The target was an aminoglycoside phosphotransferase domain-containing protein from a Dehalococcoidia bacterium.

Target sequence: MGINEHPRTKRLANLMGRYPVSWLRIDRGYIPAEWWVVRFDDGSSAFAKIGTTLDTSEWLRFKHRMYSQTTASWLPKLLGWDDDGDTPILALEDLSGAHWPPPWGRHHI

Starting antibody Fv, with heavy (HC) and light (LC) chains each numbered sequentially: VH: QVQLVQSGSELKKPGASVKVSCKASGYTFIERSIHWVRQAPGQGLEWMGWIAAYSGYTTYADDFKGRFVFSLDTSVSTAYLQISSLKAEDTAVYYCARLDKDLKEFVYWGQGTLVTVSS VL: DIVMTQSPLSLPVTPGEPASISCKSSQSRLRYRNAPRSVAWYLQKPGQSPQLLIYWNDDRASGVPDRFSGSGSGTDFTLKISRVEAEDVGVYYCKQYFGTYAFGQGTKLEIK

All structures and binding changes here were computed, not measured.

When we introduced HC Glu31 to Gln and HC Tyr54 to His, what we saw was steady predicted binding. Position 31 only grazed the target either way. HC Tyr54 had rested on the target's helical Leu54, Asp55 and Glu58, hydrogen-bonding to Asp55. His bonded to Glu58 and the Leu54 backbone instead, so another polar ring apparently could serve. The starting design remained the current lead.

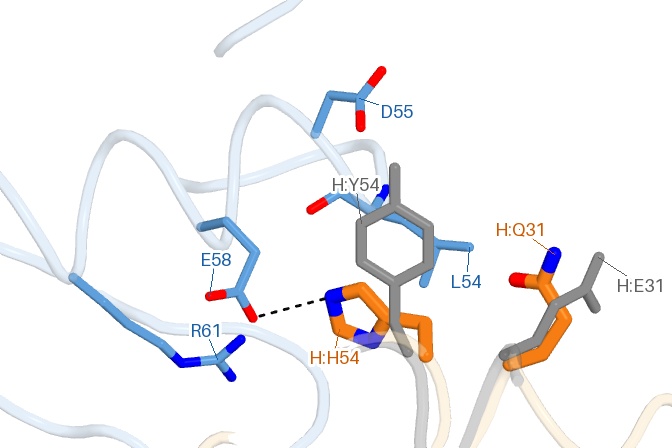
HC Tyr54 to His and HC Glu31 to Gln near the target's Leu54, Asp55 and Glu58, with old side chains gray, new ones orange and target residues blue. Dashes in these pictures mark polar contacts in a single prediction; the text goes by what most predictions agree on, which may be fewer bonds.

With LC Tyr32 to Asn and LC Ser38 to Asn, the modelled complex seemed more tightly bound. In CDR-L1, Tyr32 had simply leaned on the target's Gly17, whereas Asn made a backbone hydrogen bond there and also bonded to Asp41. LC Asn38 settled against the target's Asn14, bonding through its backbone, where Ser had hardly reached. Either change could have helped, and both were carried forward.

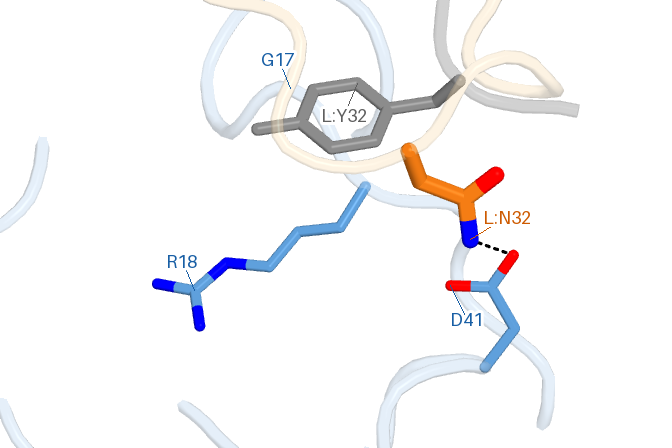
LC Tyr32 to Asn beside the target's Gly17, Arg18 and Asp41.

Against the current lead, the variant with HC Tyr57 to Asp and LC Tyr97 to Arg lost on predicted affinity. HC Asp57 gave up packing on the target's Arg61 and put negative charge near Glu58. LC Arg97 formed a salt bridge with the target's Asp82, but lost the ring's packing on Asp82 and Asp84 and sat near the positive Arg11. Repulsion and lost packing plausibly outweighed the bridge.

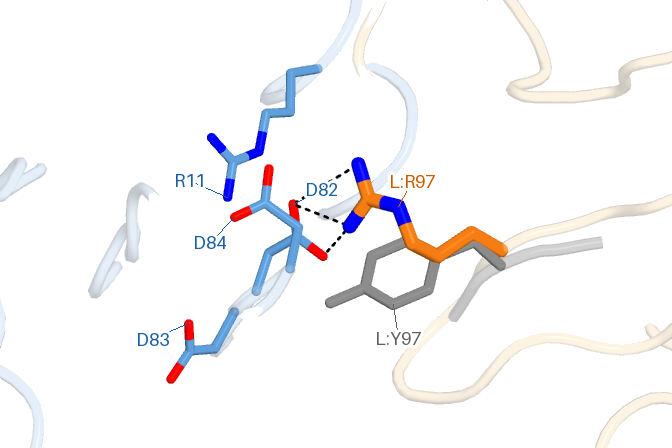
LC Tyr97 to Arg among the target's Arg11, Asp82, Asp83 and Asp84.

HC Ser33 to His with HC Tyr57 to Phe left the antibody a much weaker predicted binder. Ser33, in CDR-H1, had hydrogen-bonded to the target's loop at Gly85 and Asp86. His bonded to Asp83 instead, while Phe57 shifted from the target's Arg61 to Arg65. Despite new salt bridges to Asp86, HC His35 and HC Trp50 lost contacts with the loop, suggesting that the bulkier residue had displaced it.

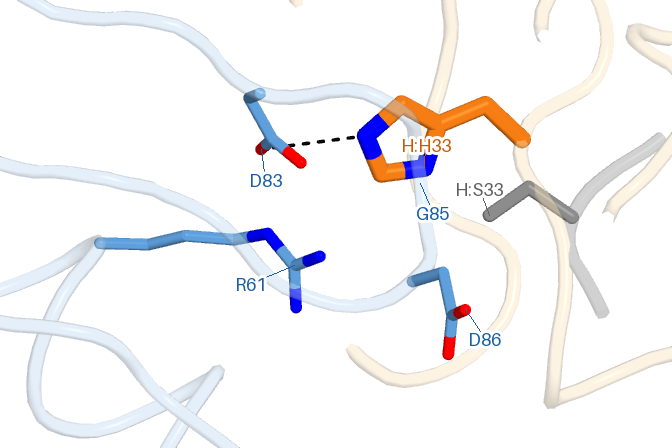
HC Ser33 to His near the target's Asp83, Gly85 and Asp86.

Basically, HC Trp50 to Phe with LC Trp56 to Gln pushed predicted binding downward. HC Trp50 had covered the target's Asp83 through Gly85, and the smaller Phe missed Asp84. LC Trp56 had lain across the target's helix at Lys10, Arg11 and Asn14, where Gln found no lasting contact. Both sites probably benefited from a broad ring, though their effects could not be separated.

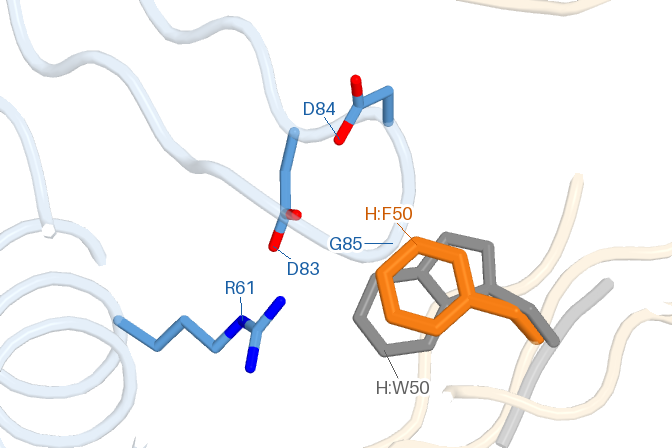
HC Trp50 to Phe by the target's Asp83, Asp84 and Gly85.

When we introduced HC Ala52 to Gly and LC Tyr97 to Gln, predicted binding held steady. HC Ala52 had only brushed the target's Glu58, so Gly had little to lose. LC Gln97 shed the ring's packing but kept the hydrogen bonds to the target's Asp82 and Asn14. A neutral hydrogen-bonding side chain therefore seemed sufficient here. The current lead stayed.

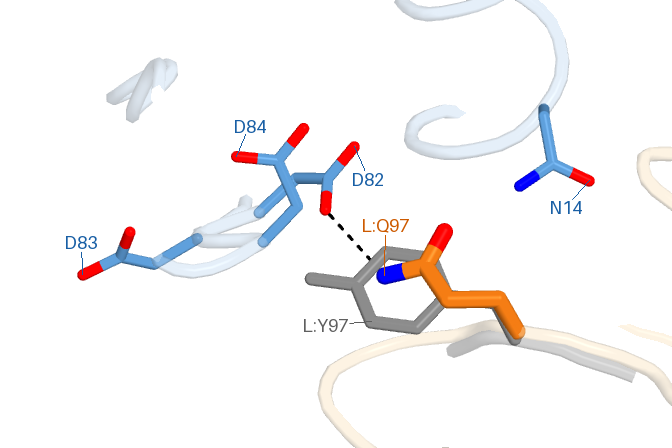
LC Tyr97 to Gln near the target's Asn14, Asp82, Asp83 and Asp84.

With HC Arg32 to Ser and HC Tyr54 to Asp, the complex seemed far more loosely bound in the prediction, and no reliable arrangement emerged. Arg32 had only skimmed the target's Asp86. Replacing Tyr54, however, removed a well-packed ring and would have put an acid beside the target's Asp55 and Glu58, a likely source of repulsion.

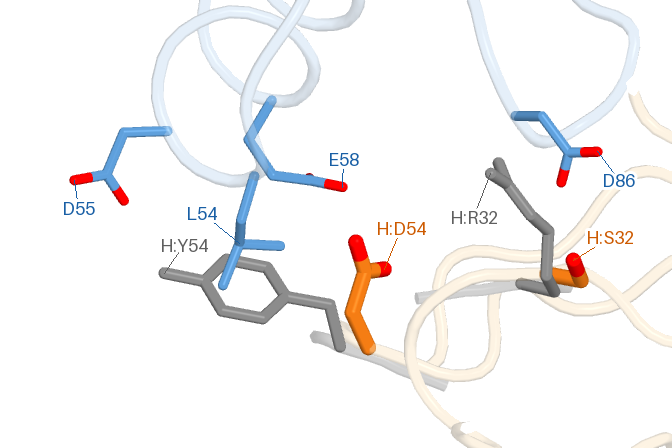
HC Tyr54 to Asp and HC Arg32 to Ser, with the target's Leu54, Asp55, Glu58 and Asp86.

Against the current lead, the variant with LC Arg37 to Gln and LC Asn38 to Pro tied on predicted affinity. Arg37's faint contact with the target's Asn14 vanished. Pro38 still nestled against Asn14 but lost the backbone hydrogen bond, and LC Asn32 let go of the target's Asp41. Those bonds appeared dispensable here, and neither change was kept.

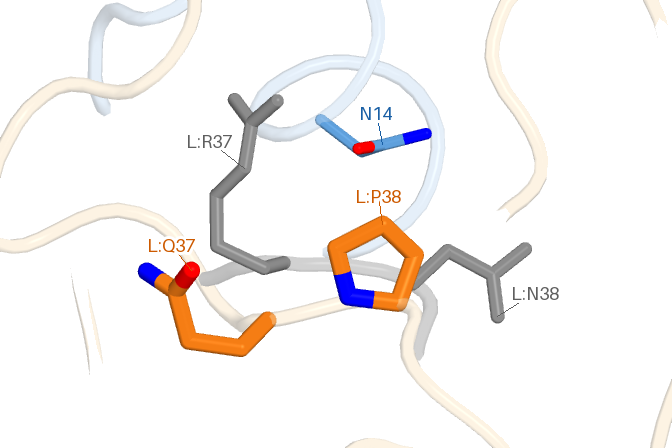
LC Asn38 to Pro and LC Arg37 to Gln beside the target's Asn14.

HC Ala52 to Gly with HC Ser55 to Asp made the antibody a far weaker predicted binder, with no dependable placement on the target. Gly52 had been tolerated earlier, which pointed toward Asp55. In CDR-H2, Ser55 had hydrogen-bonded to the target's Glu58, and a carboxylate in its place would be expected to repel that partner.

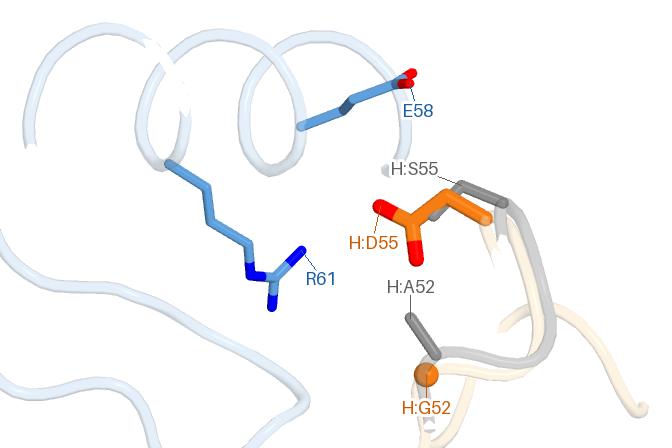
HC Ser55 to Asp and HC Ala52 to Gly near the target's Glu58 and Arg61.

Basically, HC Tyr54 to Pro with HC Ser55 to Ala moved predicted binding downward. Pro retained only the contact with the target's Leu54, and Ala scarcely met Glu58. Neither side chain could donate a hydrogen bond to the target's Asp55 or Glu58, so this acidic helix seemed to need polar partners, beyond the mere absence of repulsion.

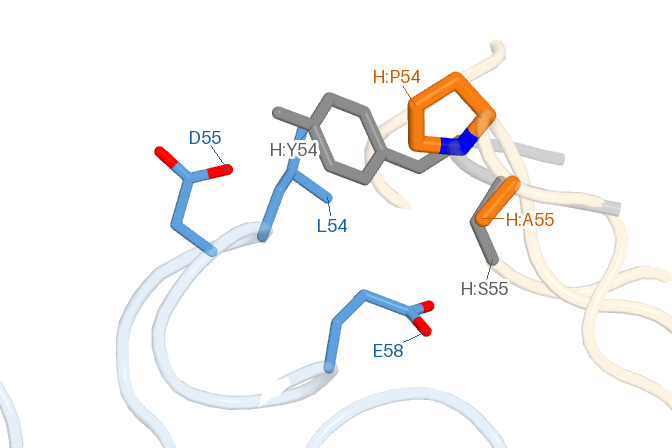
HC Tyr54 to Pro and HC Ser55 to Ala facing the target's Leu54, Asp55 and Glu58.

When we introduced HC Ser33 to Pro and HC Tyr54 to Pro, what we saw was much looser predicted binding, without a trustworthy model of the complex. Pro54 had already featured in a weaker variant. Pro33 additionally lacked a backbone NH and restricted the chain's shape, which may have disrupted the backbone hydrogen bond to the target's Asp86.

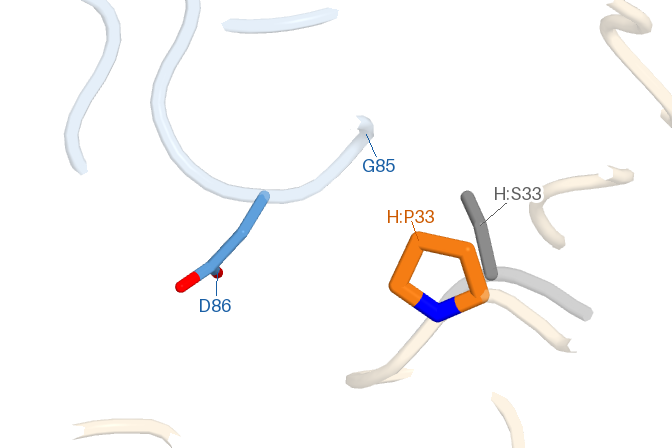
HC Ser33 to Pro beside the target's Gly85 and Asp86.

With HC Ser33 to Asp and HC Tyr57 to Gln, the modelled complex seemed far more loosely bound, and its geometry was uncertain. Asp33 would have faced a target loop already rich in aspartates, while Gln57 removed the ring that had rested on the target's Arg61. Either could have contributed.

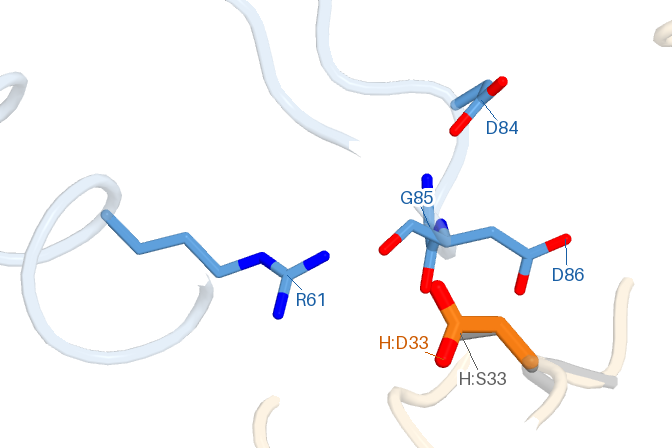
HC Ser33 to Asp, overlaid on the earlier design's pose, near the target's Asp84, Gly85 and Asp86.

Against the current lead, the LC Ala35 to Val variant won on predicted affinity. Both residues touched the target's Gly17, while nearby contacts rearranged: LC Asn34 took over the bond to the target's Asp41, and LC Pro36 gained a backbone bond to Asn14 as LC Tyr97 lost one. The branched side chain perhaps seated CDR-L1 better, though the contacts offered no clear explanation. This became the current lead.

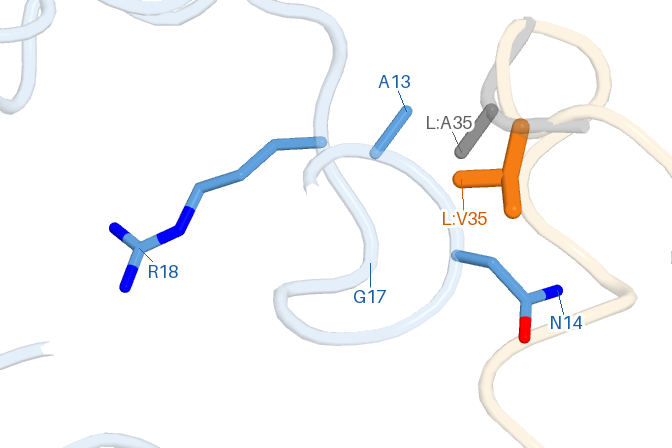
LC Ala35 to Val near the target's Ala13, Asn14, Gly17 and Arg18.

HC Ser33 to Ala with LC Arg37 to Gln left the antibody a stronger predicted binder. Ala lost the hydroxyl's bond to the target's Gly85 but kept the packing there and the backbone bond to Asp86, suggesting that small size mattered more than polarity. LC position 37 made no stable contact before or after, while LC Val35 spread onto the target's Ala13 and Arg18. The credit could not be divided, and both changes were carried forward.

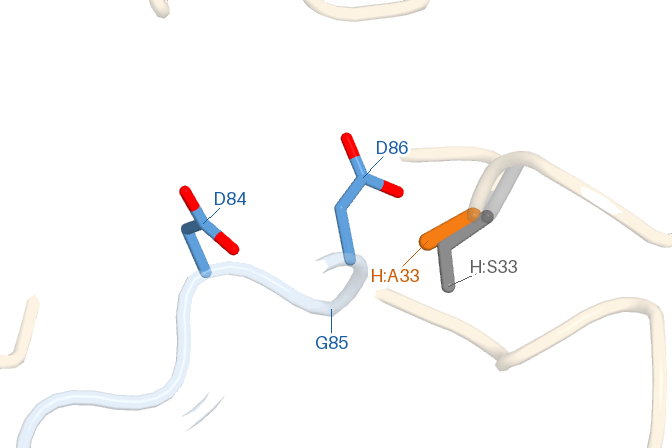
HC Ser33 to Ala beside the target's Asp84, Gly85 and Asp86.

Basically, LC Asn32 to Tyr with LC Phe98 to His pushed predicted binding neither up nor down. Restoring Tyr exchanged the hydrogen bond to the target's Asp41 for glancing contacts, while His lay against the target's Leu15 as Phe had. The Asp41 bond again looked optional, and the current lead stayed.

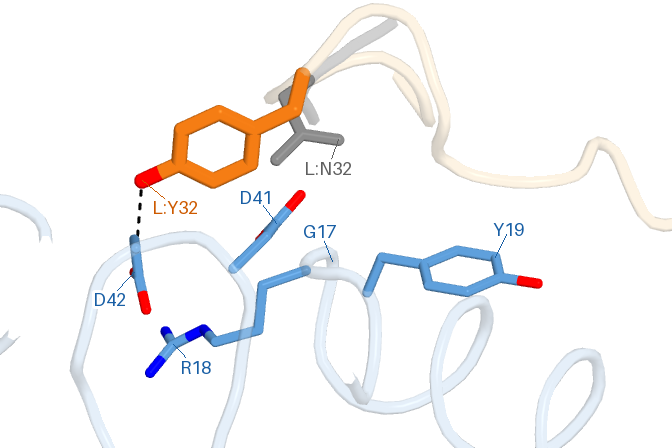
LC Asn32 to Tyr near the target's Gly17, Arg18 and Asp41.

When we introduced HC Trp50 to Arg and LC Arg31 to His, we saw looser predicted binding. HC Arg50 kept a hydrogen bond to the target's Asp83 backbone, but packed only on Asp84 and formed no salt bridge. LC Arg31 had bonded to the target's Asn14 backbone, whereas His moved to Gly17. As with Phe50, reduced coverage of the acidic loop was a plausible cost.

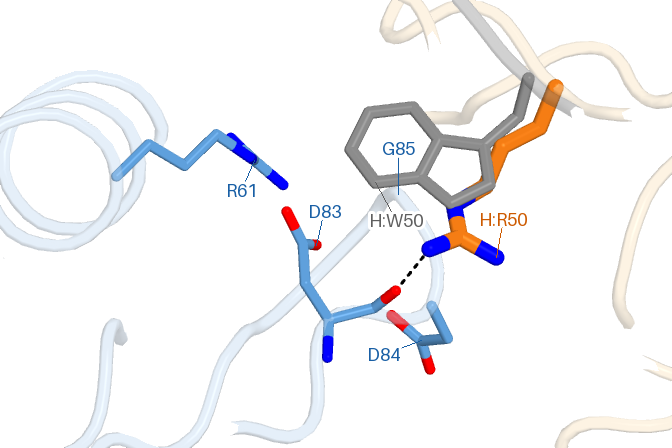
HC Trp50 to Arg by the target's Asp83, Asp84 and Gly85.

With HC Ala33 to His and LC Asn34 to Ile, the complex seemed much more loosely bound in the prediction, and no convincing pose was found. LC Asn34 had made only marginal contact with the target's Tyr19, whereas HC Ala33 had fitted against Gly85. Crowding by His was again the likelier cause, although it was never tested alone.

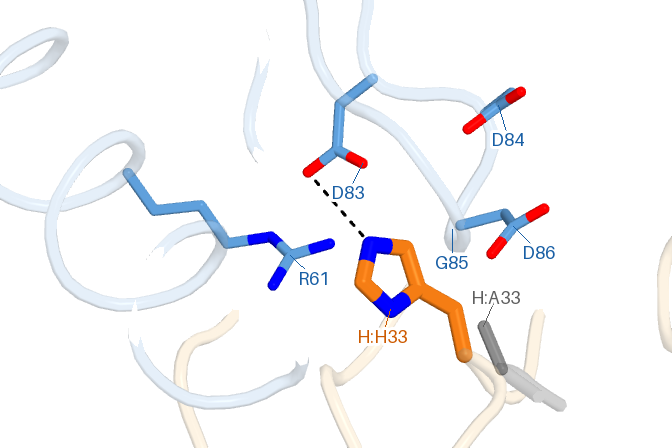
HC Ala33 to His near the target's Asp83 through Asp86.

The best design combined HC Ser33 to Ala with LC Tyr32 to Asn, Ala35 to Val, Arg37 to Gln and Ser38 to Asn. It was predicted to bind far better than the start, through a confidently modelled interface.

Final sequence: VH: QVQLVQSGSELKKPGASVKVSCKASGYTFIERAIHWVRQAPGQGLEWMGWIAAYSGYTTYADDFKGRFVFSLDTSVSTAYLQISSLKAEDTAVYYCARLDKDLKEFVYWGQGTLVTVSS VL: DIVMTQSPLSLPVTPGEPASISCKSSQSRLRNRNVPQNVAWYLQKPGQSPQLLIYWNDDRASGVPDRFSGSGSGTDFTLKISRVEAEDVGVYYCKQYFGTYAFGQGTKLEIK

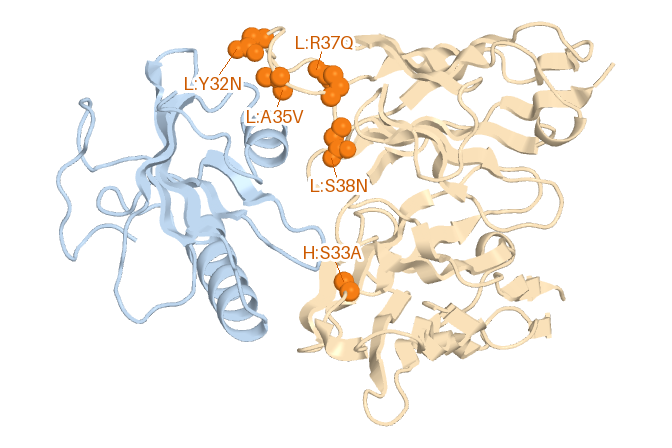
The final complex, with the target pale blue, the antibody pale orange and side chains that differ from the start as orange spheres.

At the target's acidic stretch from Asp82 to Asp86, the predictions favored a small residue at HC 33, broad Trp at HC 50 and a neutral hydrogen-bond donor at LC 97, with HC His35 and HC Lys104 holding Asp84. Along the target's helix from Leu54 to Arg65, they favored a polar ring at HC 54, Ser at HC 55 and Tyr at HC 57. Around the target's Lys10 to Tyr19, they favored Trp at LC 56, Val at LC 35 and a ring at LC 98, while LC 32, 37 and 38 were more forgiving.

Although most changes came in pairs, the predictions argued against acids at HC 33, 54, 55 or 57, bulk at HC 33, proline at HC 33 or 54, and replacing either interface tryptophan. Even beside the target's aspartates, variants that traded a well-packed ring for Arg were predicted to bind more weakly.